# A nanobody on the strands and loops of an endonuclease domain

The surface this binder covers is a patch of strands and loops, set with aromatic and basic side chains, on a PD(D/E)XK endonuclease domain-containing protein from an Anaerolineae bacterium. The binder is a 125-residue nanobody with three variable loops, CDR1 to CDR3.

Target sequence: MDHERDKDDPLYWQMRQETDEFLRRQRWWWAHYQNSTLKNKRQIESQQLSHQAEQVVDALIRQMGYRTQTTTHKCPFDLWVQDEAGRAVKVEVKISRFHRLKKGGGRYQCDVRHHDQADLLVFIARNGQDWPFVIPMNHIEPRRNIAIWSFHPEAYGGQWARYLEAWEHLHQAIEAAAERPWQLRLL

Starting binder: DVQLVESGGGLVNPGGSLRLSCAASGRTSSIVATGWFRQAPGKEREFVVAIDDDGFTDDAVSLEGRFTISRDNAKNTVYLQINSLRPEDTAVYYCASWVPRPGGFDLTVADVDYWGQGTLVTVSS

Structure prediction before any mutation:
């Protein structure tokens, strides 16, 4: 019997806040989309894809037993990730569908400029399922782009192949990280 | 039926710059990407940089910022600008091109469809 007890449960208010935030974002998205030019509609769709990627990565990281905190839109990275000891890393999330070239072939790609404030990049190549590449930021900088040229990321043999589903880089970054006790209490 | 001819190699001092050219002829309309590899004495051929039909560029992580690729479509020519040259950059530089594949292609030696003959770059020590 959870009908009235739901309001006394701390989880109820957390779930309600998350639901209300989701609904506000959906209303905001639809309002901006309907009132936008074609060029602006593509921008809004890209922002929605990026938000979906953050949710996917957040869920994967929480399944590993870490705590997460989503940052504000002005922050240069997307997620704080913290273990029980309080060790915290900053995670940037990127996503790409396969960009096909006119003559055939293509690539997944992301712009990695201006993300030197993160410790780790999770880049999702999406082709009907999500293929996370987990890359320490200091293995990337200072370059402009990352590209995965094969449509099948599981068969990709290029310079980023060793990072496919390489979650050990997250674990190693956490093990090396300084403690950060204050910011997770603000969730 | 695609020929790639490199030029511009030579001897340079450390800290210097060099511009390599790769002129393509034959059935060049089939090419979807063109790039550069290099092979130092006793080492395996390694990827340097590539440019695709859309003008997107990709480079090897270890060479960040010193190697720039550009293209002149009117001349069917691709250029490699090498800056801040080091003795470690001494190698034979090969132009390479890719044709489209249904599943894509990697920027690796194994997936290259056409090779040039190479041009030697020597950086004095």

Numbering runs sequentially along each chain and follows no antibody scheme. None of these binders has been made or tested; all structures and binding effects are computed. Each mutant is built on the running best and compared with it, beginning with the starting binder.

## CDR3 and CDR2 around the target's Trp149

Problem: Tell me if Gly104Ser in the binder's CDR3 compromises binding.

Solution: Yes, predicted binding is severely compromised. The glycine only grazes the target's Gly105 and Trp149, and the mutant has no reliable pose. Such sparse contacts do not explain the loss.

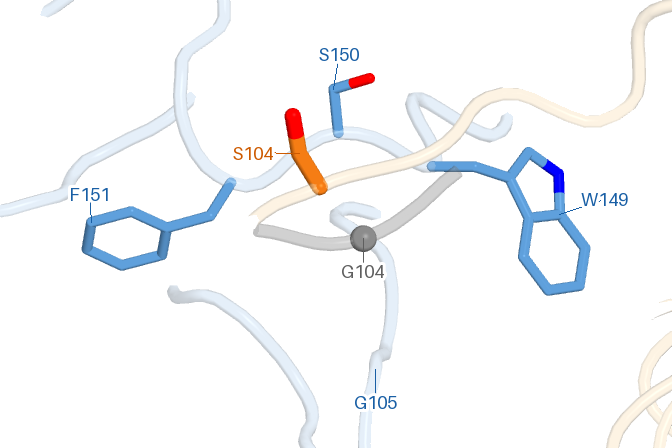
Gly104Ser near the target's Gly105, Trp149, Ser150 and Phe151, with the old side chain gray, the new one orange and target residues blue. These views use one predicted model apiece and draw its polar contacts as dashes; a bond that most other predictions lack is treated as absent in the text.

Problem: Relative to the running best, is the CDR2 mutant Asp52Glu a tighter or a looser binder?

Solution: Far looser, as modelled. The aspartate rests against the target's Leu101 and Trp149 and forms a salt bridge with its Arg107. Glutamate keeps the charge yet yields no convincing complex, suggesting too little room for its extra carbon.

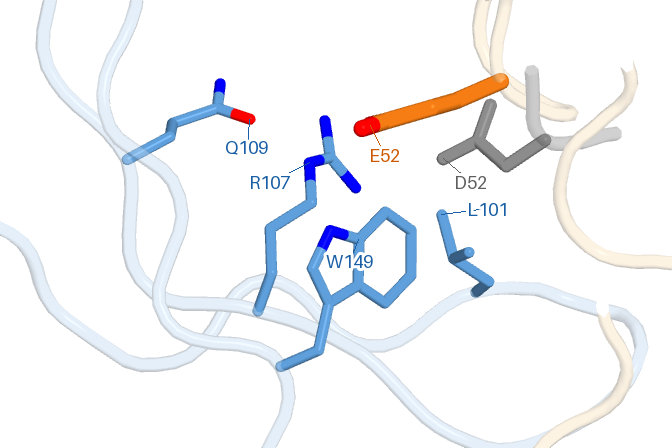
Asp52Glu beside the target's Leu101, Arg107, Gln109 and Trp149.

Problem: May I ask whether Phe105Val in CDR3 is bad news for binding?

Solution: Yes, the prediction is very bad news. The phenylalanine lies against the target's Trp149, whereas valine makes a backbone hydrogen bond to it. The binder's Asp58 gains a hydrogen bond to target Gln159, but its Val32 leaves target Lys103. The new bonds apparently cannot make up for the lost packing.

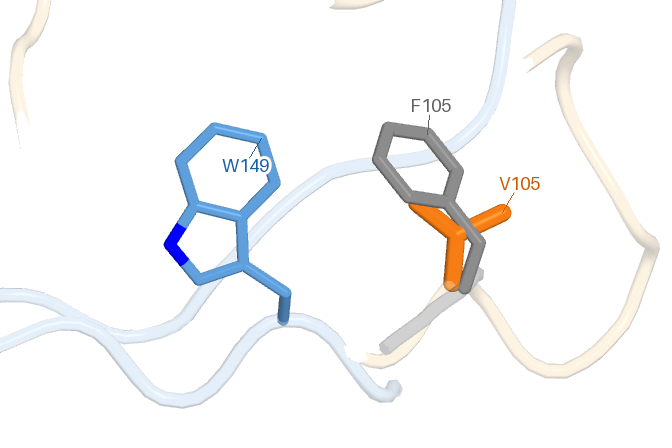
Phe105Val next to the target's Trp149.

Problem: Is the effect of Asp106Leu in CDR3 on affinity positive, negative, or null?

Solution: Strongly negative, by prediction. The aspartate hydrogen-bonds to the target's Ser150 and Gly157 backbone, and touches its Tyr156. Leucine's side chain cannot form hydrogen bonds, which may be why no dependable pose emerges.

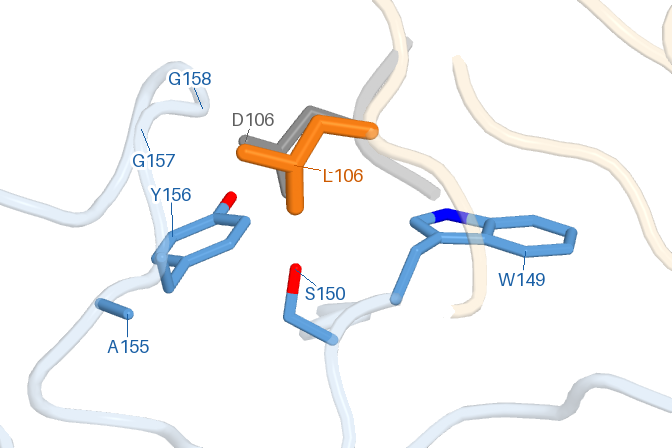
Asp106Leu with the target's Ser150, Tyr156 and Gly157.

Problem: Tell me if Thr108Leu, further along CDR3, compromises binding.

Solution: Yes, computed binding suffers badly. The threonine merely brushes the target's Gly157 and Gly158, yet the mutant cannot be placed with confidence. The contacts leave the cause open.

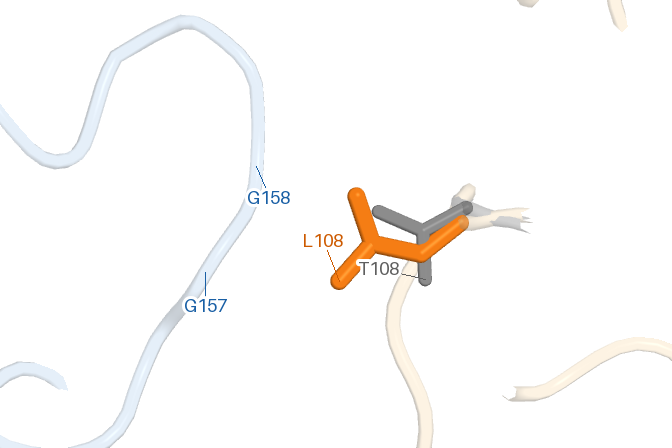
Thr108Leu near the target's Gly157 and Gly158.

Problem: Is the CDR3 mutant combining Pro102Ser, Gly104Ala and Leu107Gly tighter or looser?

Solution: It is predicted to be much looser. The binder's Pro102 and Gly104 hardly meet the target, while its Leu107 leans on target Trp149. The mutant has no trustworthy pose. Lost packing or a floppier loop could be responsible, but no single replacement can be blamed.

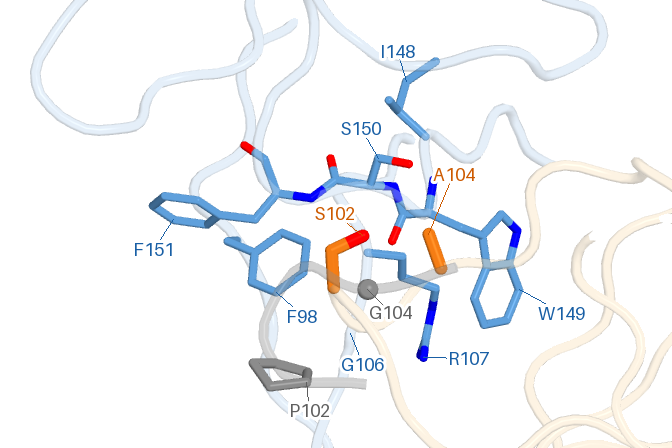
Gly104Ala and Pro102Ser with the target's Phe98, Gly106, Trp149 and Phe151.

## CDR2, CDR1 and CDR3 by the target's Leu101 and Lys103

Problem: Would Asp52Ser in CDR2 be bad news for binding?

Solution: No, it is predicted to be good news, and this mutant becomes the running best. Serine keeps the contact with the target's Trp149 but gives up those with its Leu101 and Arg107. The binder's Asp54 takes over the salt bridge to that arginine, while its Asp58 stops packing against the tryptophan. Together with the glutamate result, this suggests that position 52 needs smallness more than charge.

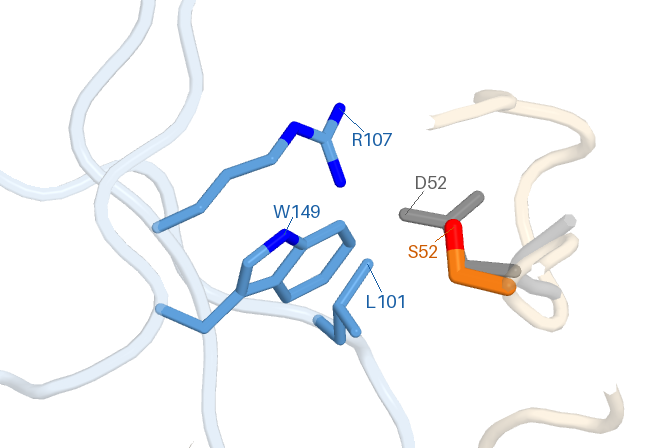
Asp52Ser beside the target's Leu101, Arg107 and Trp149.

Problem: Is the joint effect of Asp58Gly in CDR2 and Gly103Leu and Asp106Glu in CDR3 positive, negative, or null?

Solution: The computed effect is sharply negative. In the running best, binder Asp58 bonds to target Arg144 and Trp149, binder Gly103 pairs backbones with target Phe151, and binder Asp106 bonds to target Ser150 and Gly157. With all three anchors altered no credible pose remains, and their shares cannot be separated.

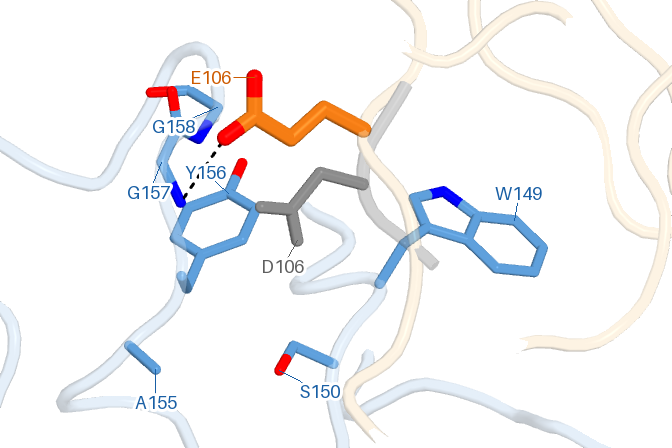
Asp106Glu with the target's Ser150, Tyr156 and Gly157.

Problem: Tell me if Val32Ser and Thr34Ser in CDR1, together with Gly104Ser in CDR3, compromise binding.

Solution: They don't; they strengthen predicted binding, and all three enter the running best. Binder position 32 moves from the target's Leu101 to its Lys103 and hydrogen-bonds to the target's Gly104 backbone. Position 34 has no lasting contact either way. The binder's Ser104 pairs backbones with target Gly105, and its Phe105 trades a backbone bond to target Trp149 for packing against target Phe98.

Elsewhere, binder Ser52 and Asp58 regain packing, while binder Ile31 and Asp58 lose links to target Lys103 and Arg144, respectively. No one replacement earns the credit. Gly104Ser alone fared poorly in the starting binder, so its effect seems to depend on its surroundings.

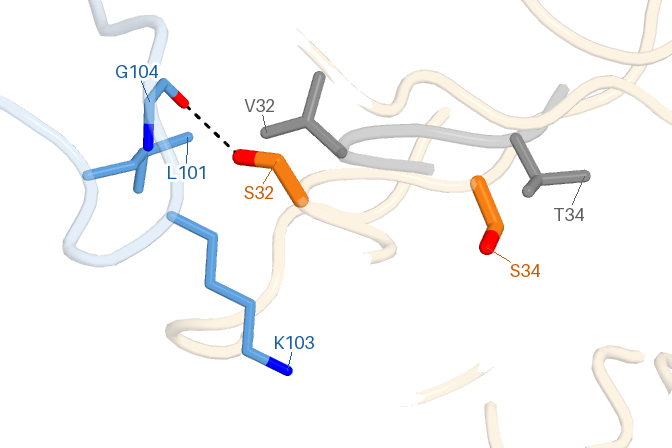
Val32Ser and Thr34Ser with the target's Leu101, Lys103 and Gly104.

Problem: Does combining Ser29Lys in CDR1 with Ser104Trp and Leu107Ile in CDR3 give a tighter or a looser binder?

Solution: A far looser one is expected. The original residues make backbone hydrogen bonds to the target's Lys103, Gly105 and Trp149, respectively, and the mutant finds no reliable pose. Charge repulsion, tryptophan's bulk or isoleucine's branching might each contribute.

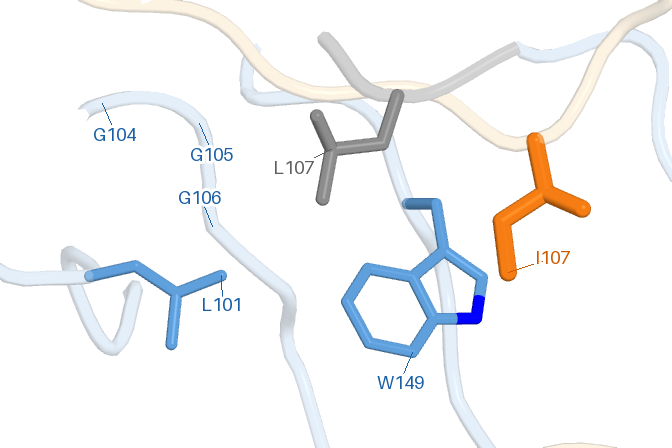
Leu107Ile with the target's Leu101, Gly105 and Trp149.

Problem: May I ask whether Ser30Gly and Ser32Asn in CDR1, plus Phe105Tyr in CDR3, are bad news?

Solution: Yes, predicted binding falls steeply. Binder position 30 loses a faint touch on target Lys103, and binder Asn32 keeps the bond to target Gly104 but shifts to target Leu101. The tyrosine leaves the target's Phe98, Arg100, Gly106 and Phe151 for its Trp149. Binder Ile31 and Asp58 recover their lost links, but binder Ser104 and Asp106 lose hydrogen bonds to target Gly105 and Ser150. A displaced CDR3 may be the cost, though which replacement moves it is unclear.

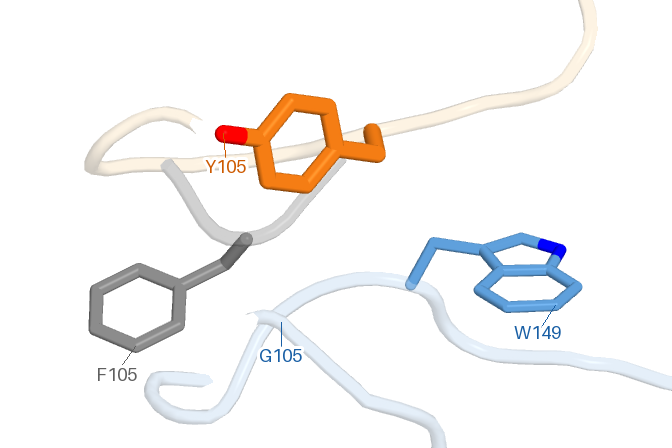
Phe105Tyr near the target's Gly105 and Trp149.

## CDR2 along the target's arginines

Problem: Is the effect of Asp54Tyr on affinity positive, negative, or null?

Solution: Heavily negative, as modelled. The aspartate touches the target's Leu101 and now supplies the salt bridge to its Arg107. Tyrosine gives no convincing complex, plausibly because it is both bulky and uncharged.

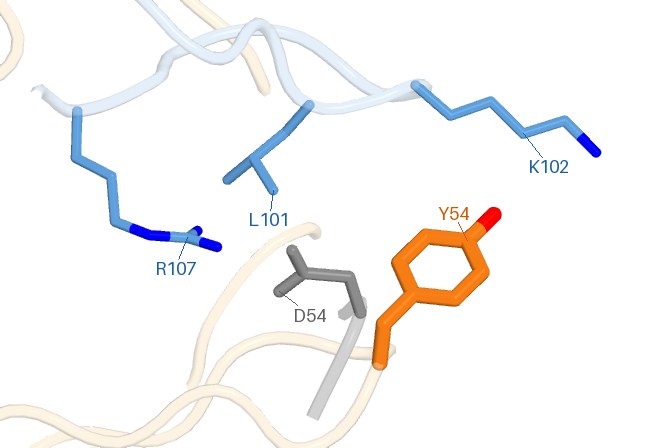
Asp54Tyr beside the target's Leu101, Lys102 and Arg107.

Problem: Tell me if Asp59Val compromises binding.

Solution: Yes, the predicted loss is large. The aspartate forms a salt bridge with the target's Arg144, and its backbone bonds to that arginine and to target Gln159. The valine mutant has no dependable pose, probably for want of the charge pairing.

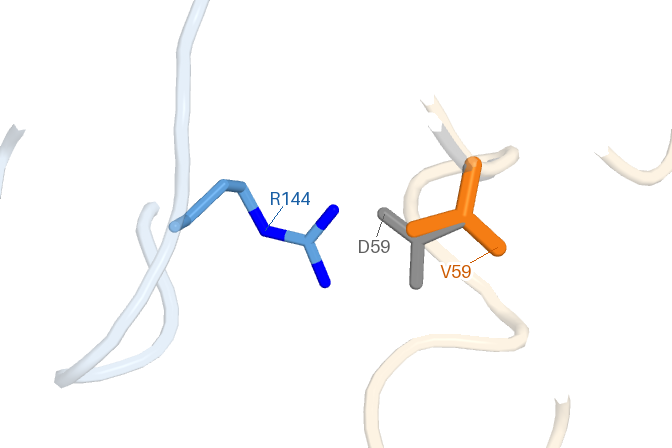
Asp59Val next to the target's Arg144.

Problem: Relative to the running best, is Asp58Tyr tighter or looser?

Solution: Much looser, by prediction. The aspartate both hydrogen-bonds to the target's Trp149 and nestles against it. With tyrosine the binder cannot be placed reliably, suggesting that a large ring cannot reproduce this compact polar fit.

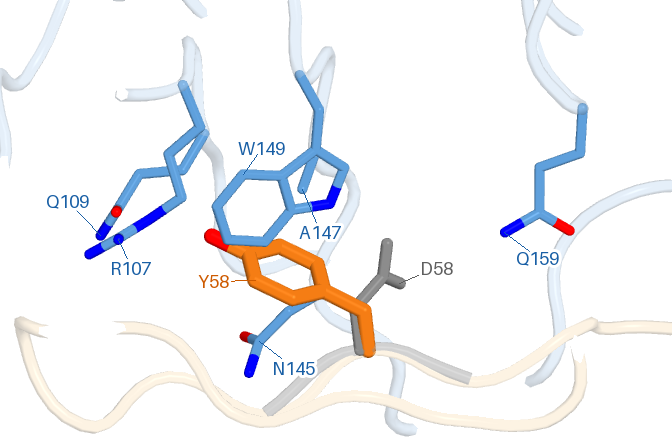
Asp58Tyr with the target's Asn145, Ala147, Trp149 and Gln159.

Problem: Would Thr57Tyr be bad news for binding?

Solution: No, it is neither good nor bad for predicted binding, and the running best keeps threonine. Both residues only skim the target's Asn145, so the ring probably points away from the interface. The binder's framework residue Val61 loses contact with target Arg144 at no evident cost.

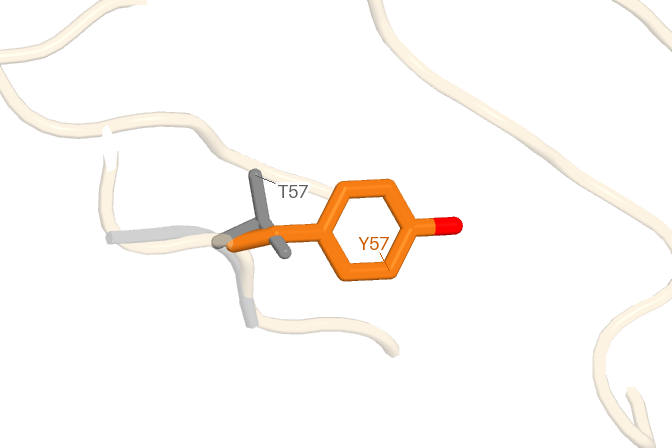
A close-up of Thr57Tyr in the binder.

## CDR3 and CDR2 on either side of the target's Trp149

Problem: Is the effect of Asp106Asn in CDR3 positive, negative, or null?

Solution: The predicted effect is strongly negative. The aspartate now hydrogen-bonds to the target's Ser150 and Phe151 backbone. Asparagine is nearly the same shape, yet no credible pose results. Since leucine also fares badly, the carboxylate itself seems to matter, perhaps because both its oxygens accept hydrogen bonds.

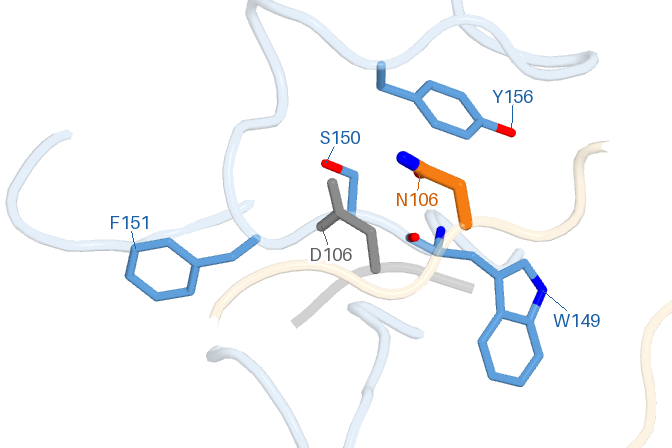
Asp106Asn with the target's Trp149, Ser150, Phe151 and Tyr156.

Problem: Tell me if Val109Glu in CDR3 compromises binding.

Solution: It doesn't; computed binding improves, and the glutamate joins the running best. Neither residue keeps a contact with the target, and binder Val61 loses its touch on target Arg144, so the contacts do not explain the gain. Added negative charge facing a basic surface is one possibility.

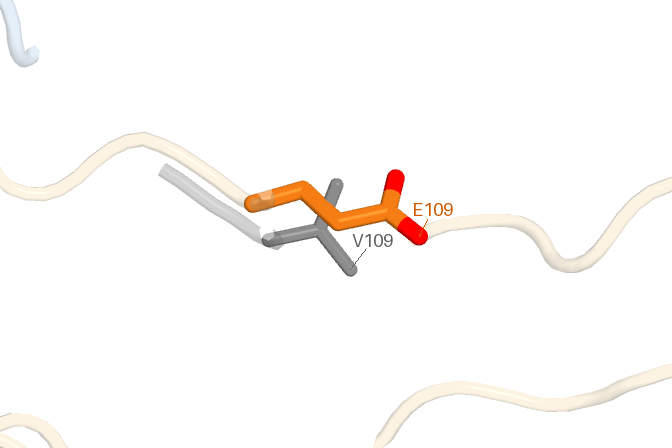
A close-up of Val109Glu in the binder.

Problem: Is the CDR2 mutant Phe56Gln a tighter or a looser binder?

Solution: Far looser, according to the prediction. The phenylalanine spreads across the target's Arg107, Gln109, Asn145, Ala147 and Trp149. Glutamine yields no trustworthy pose, presumably because a flexible polar chain cannot cover that patch as a flat ring does.

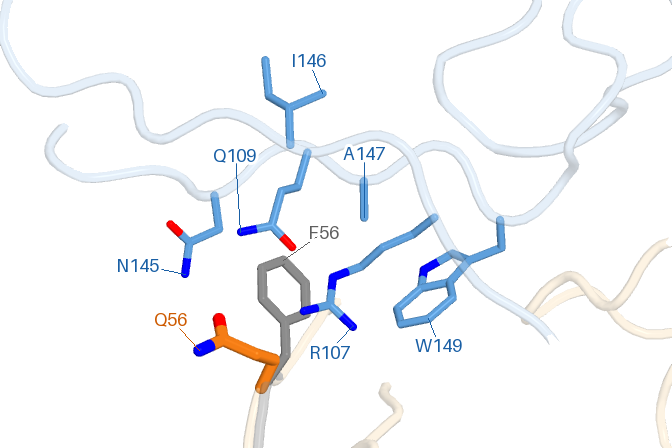
Phe56Gln with the target's Arg107, Gln109, Asn145, Ala147 and Trp149.

## The interface as a whole

The best design overall carries Val32Ser, Thr34Ser, Asp52Ser, Gly104Ser and Val109Glu. It is predicted to bind far better than the starting binder, with a confidently modelled interface.

Final binder: DVQLVESGGGLVNPGGSLRLSCAASGRTSSISASGWFRQAPGKEREFVVAISDDGFTDDAVSLEGRFTISRDNAKNTVYLQINSLRPEDTAVYYCASWVPRPGSFDLTEADVDYWGQGTLVTVSS

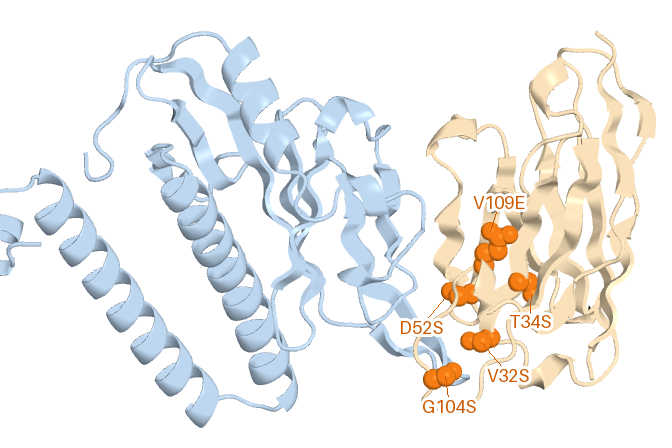
The whole final complex, with the target pale blue, the binder pale orange and side chains that differ from the start as orange spheres.

The predictions favor a binder that surrounds the target's Trp149 and meets its basic residues with acids. In CDR2, that means a small serine at 52, an aromatic ring at 56, and aspartates at 54, for target Arg107, and at 58 and 59, for target Arg144 and Trp149. The binder's Asp53 pairs with target Lys103, though it is never varied.

In CDR3, the predictions favor phenylalanine at 105, against the target's Phe98, Arg100 and Phe151, and aspartate at 106, for its Ser150 and Phe151 backbone. The binder's Leu107 lies against target Trp149 and is only ever replaced alongside other residues. Serines at binder positions 32 and 104 bond to the target's glycine-rich backbone, but are supported only as a set with Ser34. Glutamate is favored at binder position 109, and 57 tolerates tyrosine.

The changes to avoid, by these predictions, are lengthening the side chain at binder position 52, removing the charge at 54, 58, 59 or 106, and giving up either phenylalanine ring. Even lightly touching CDR3 positions such as 104 and 108 call for caution.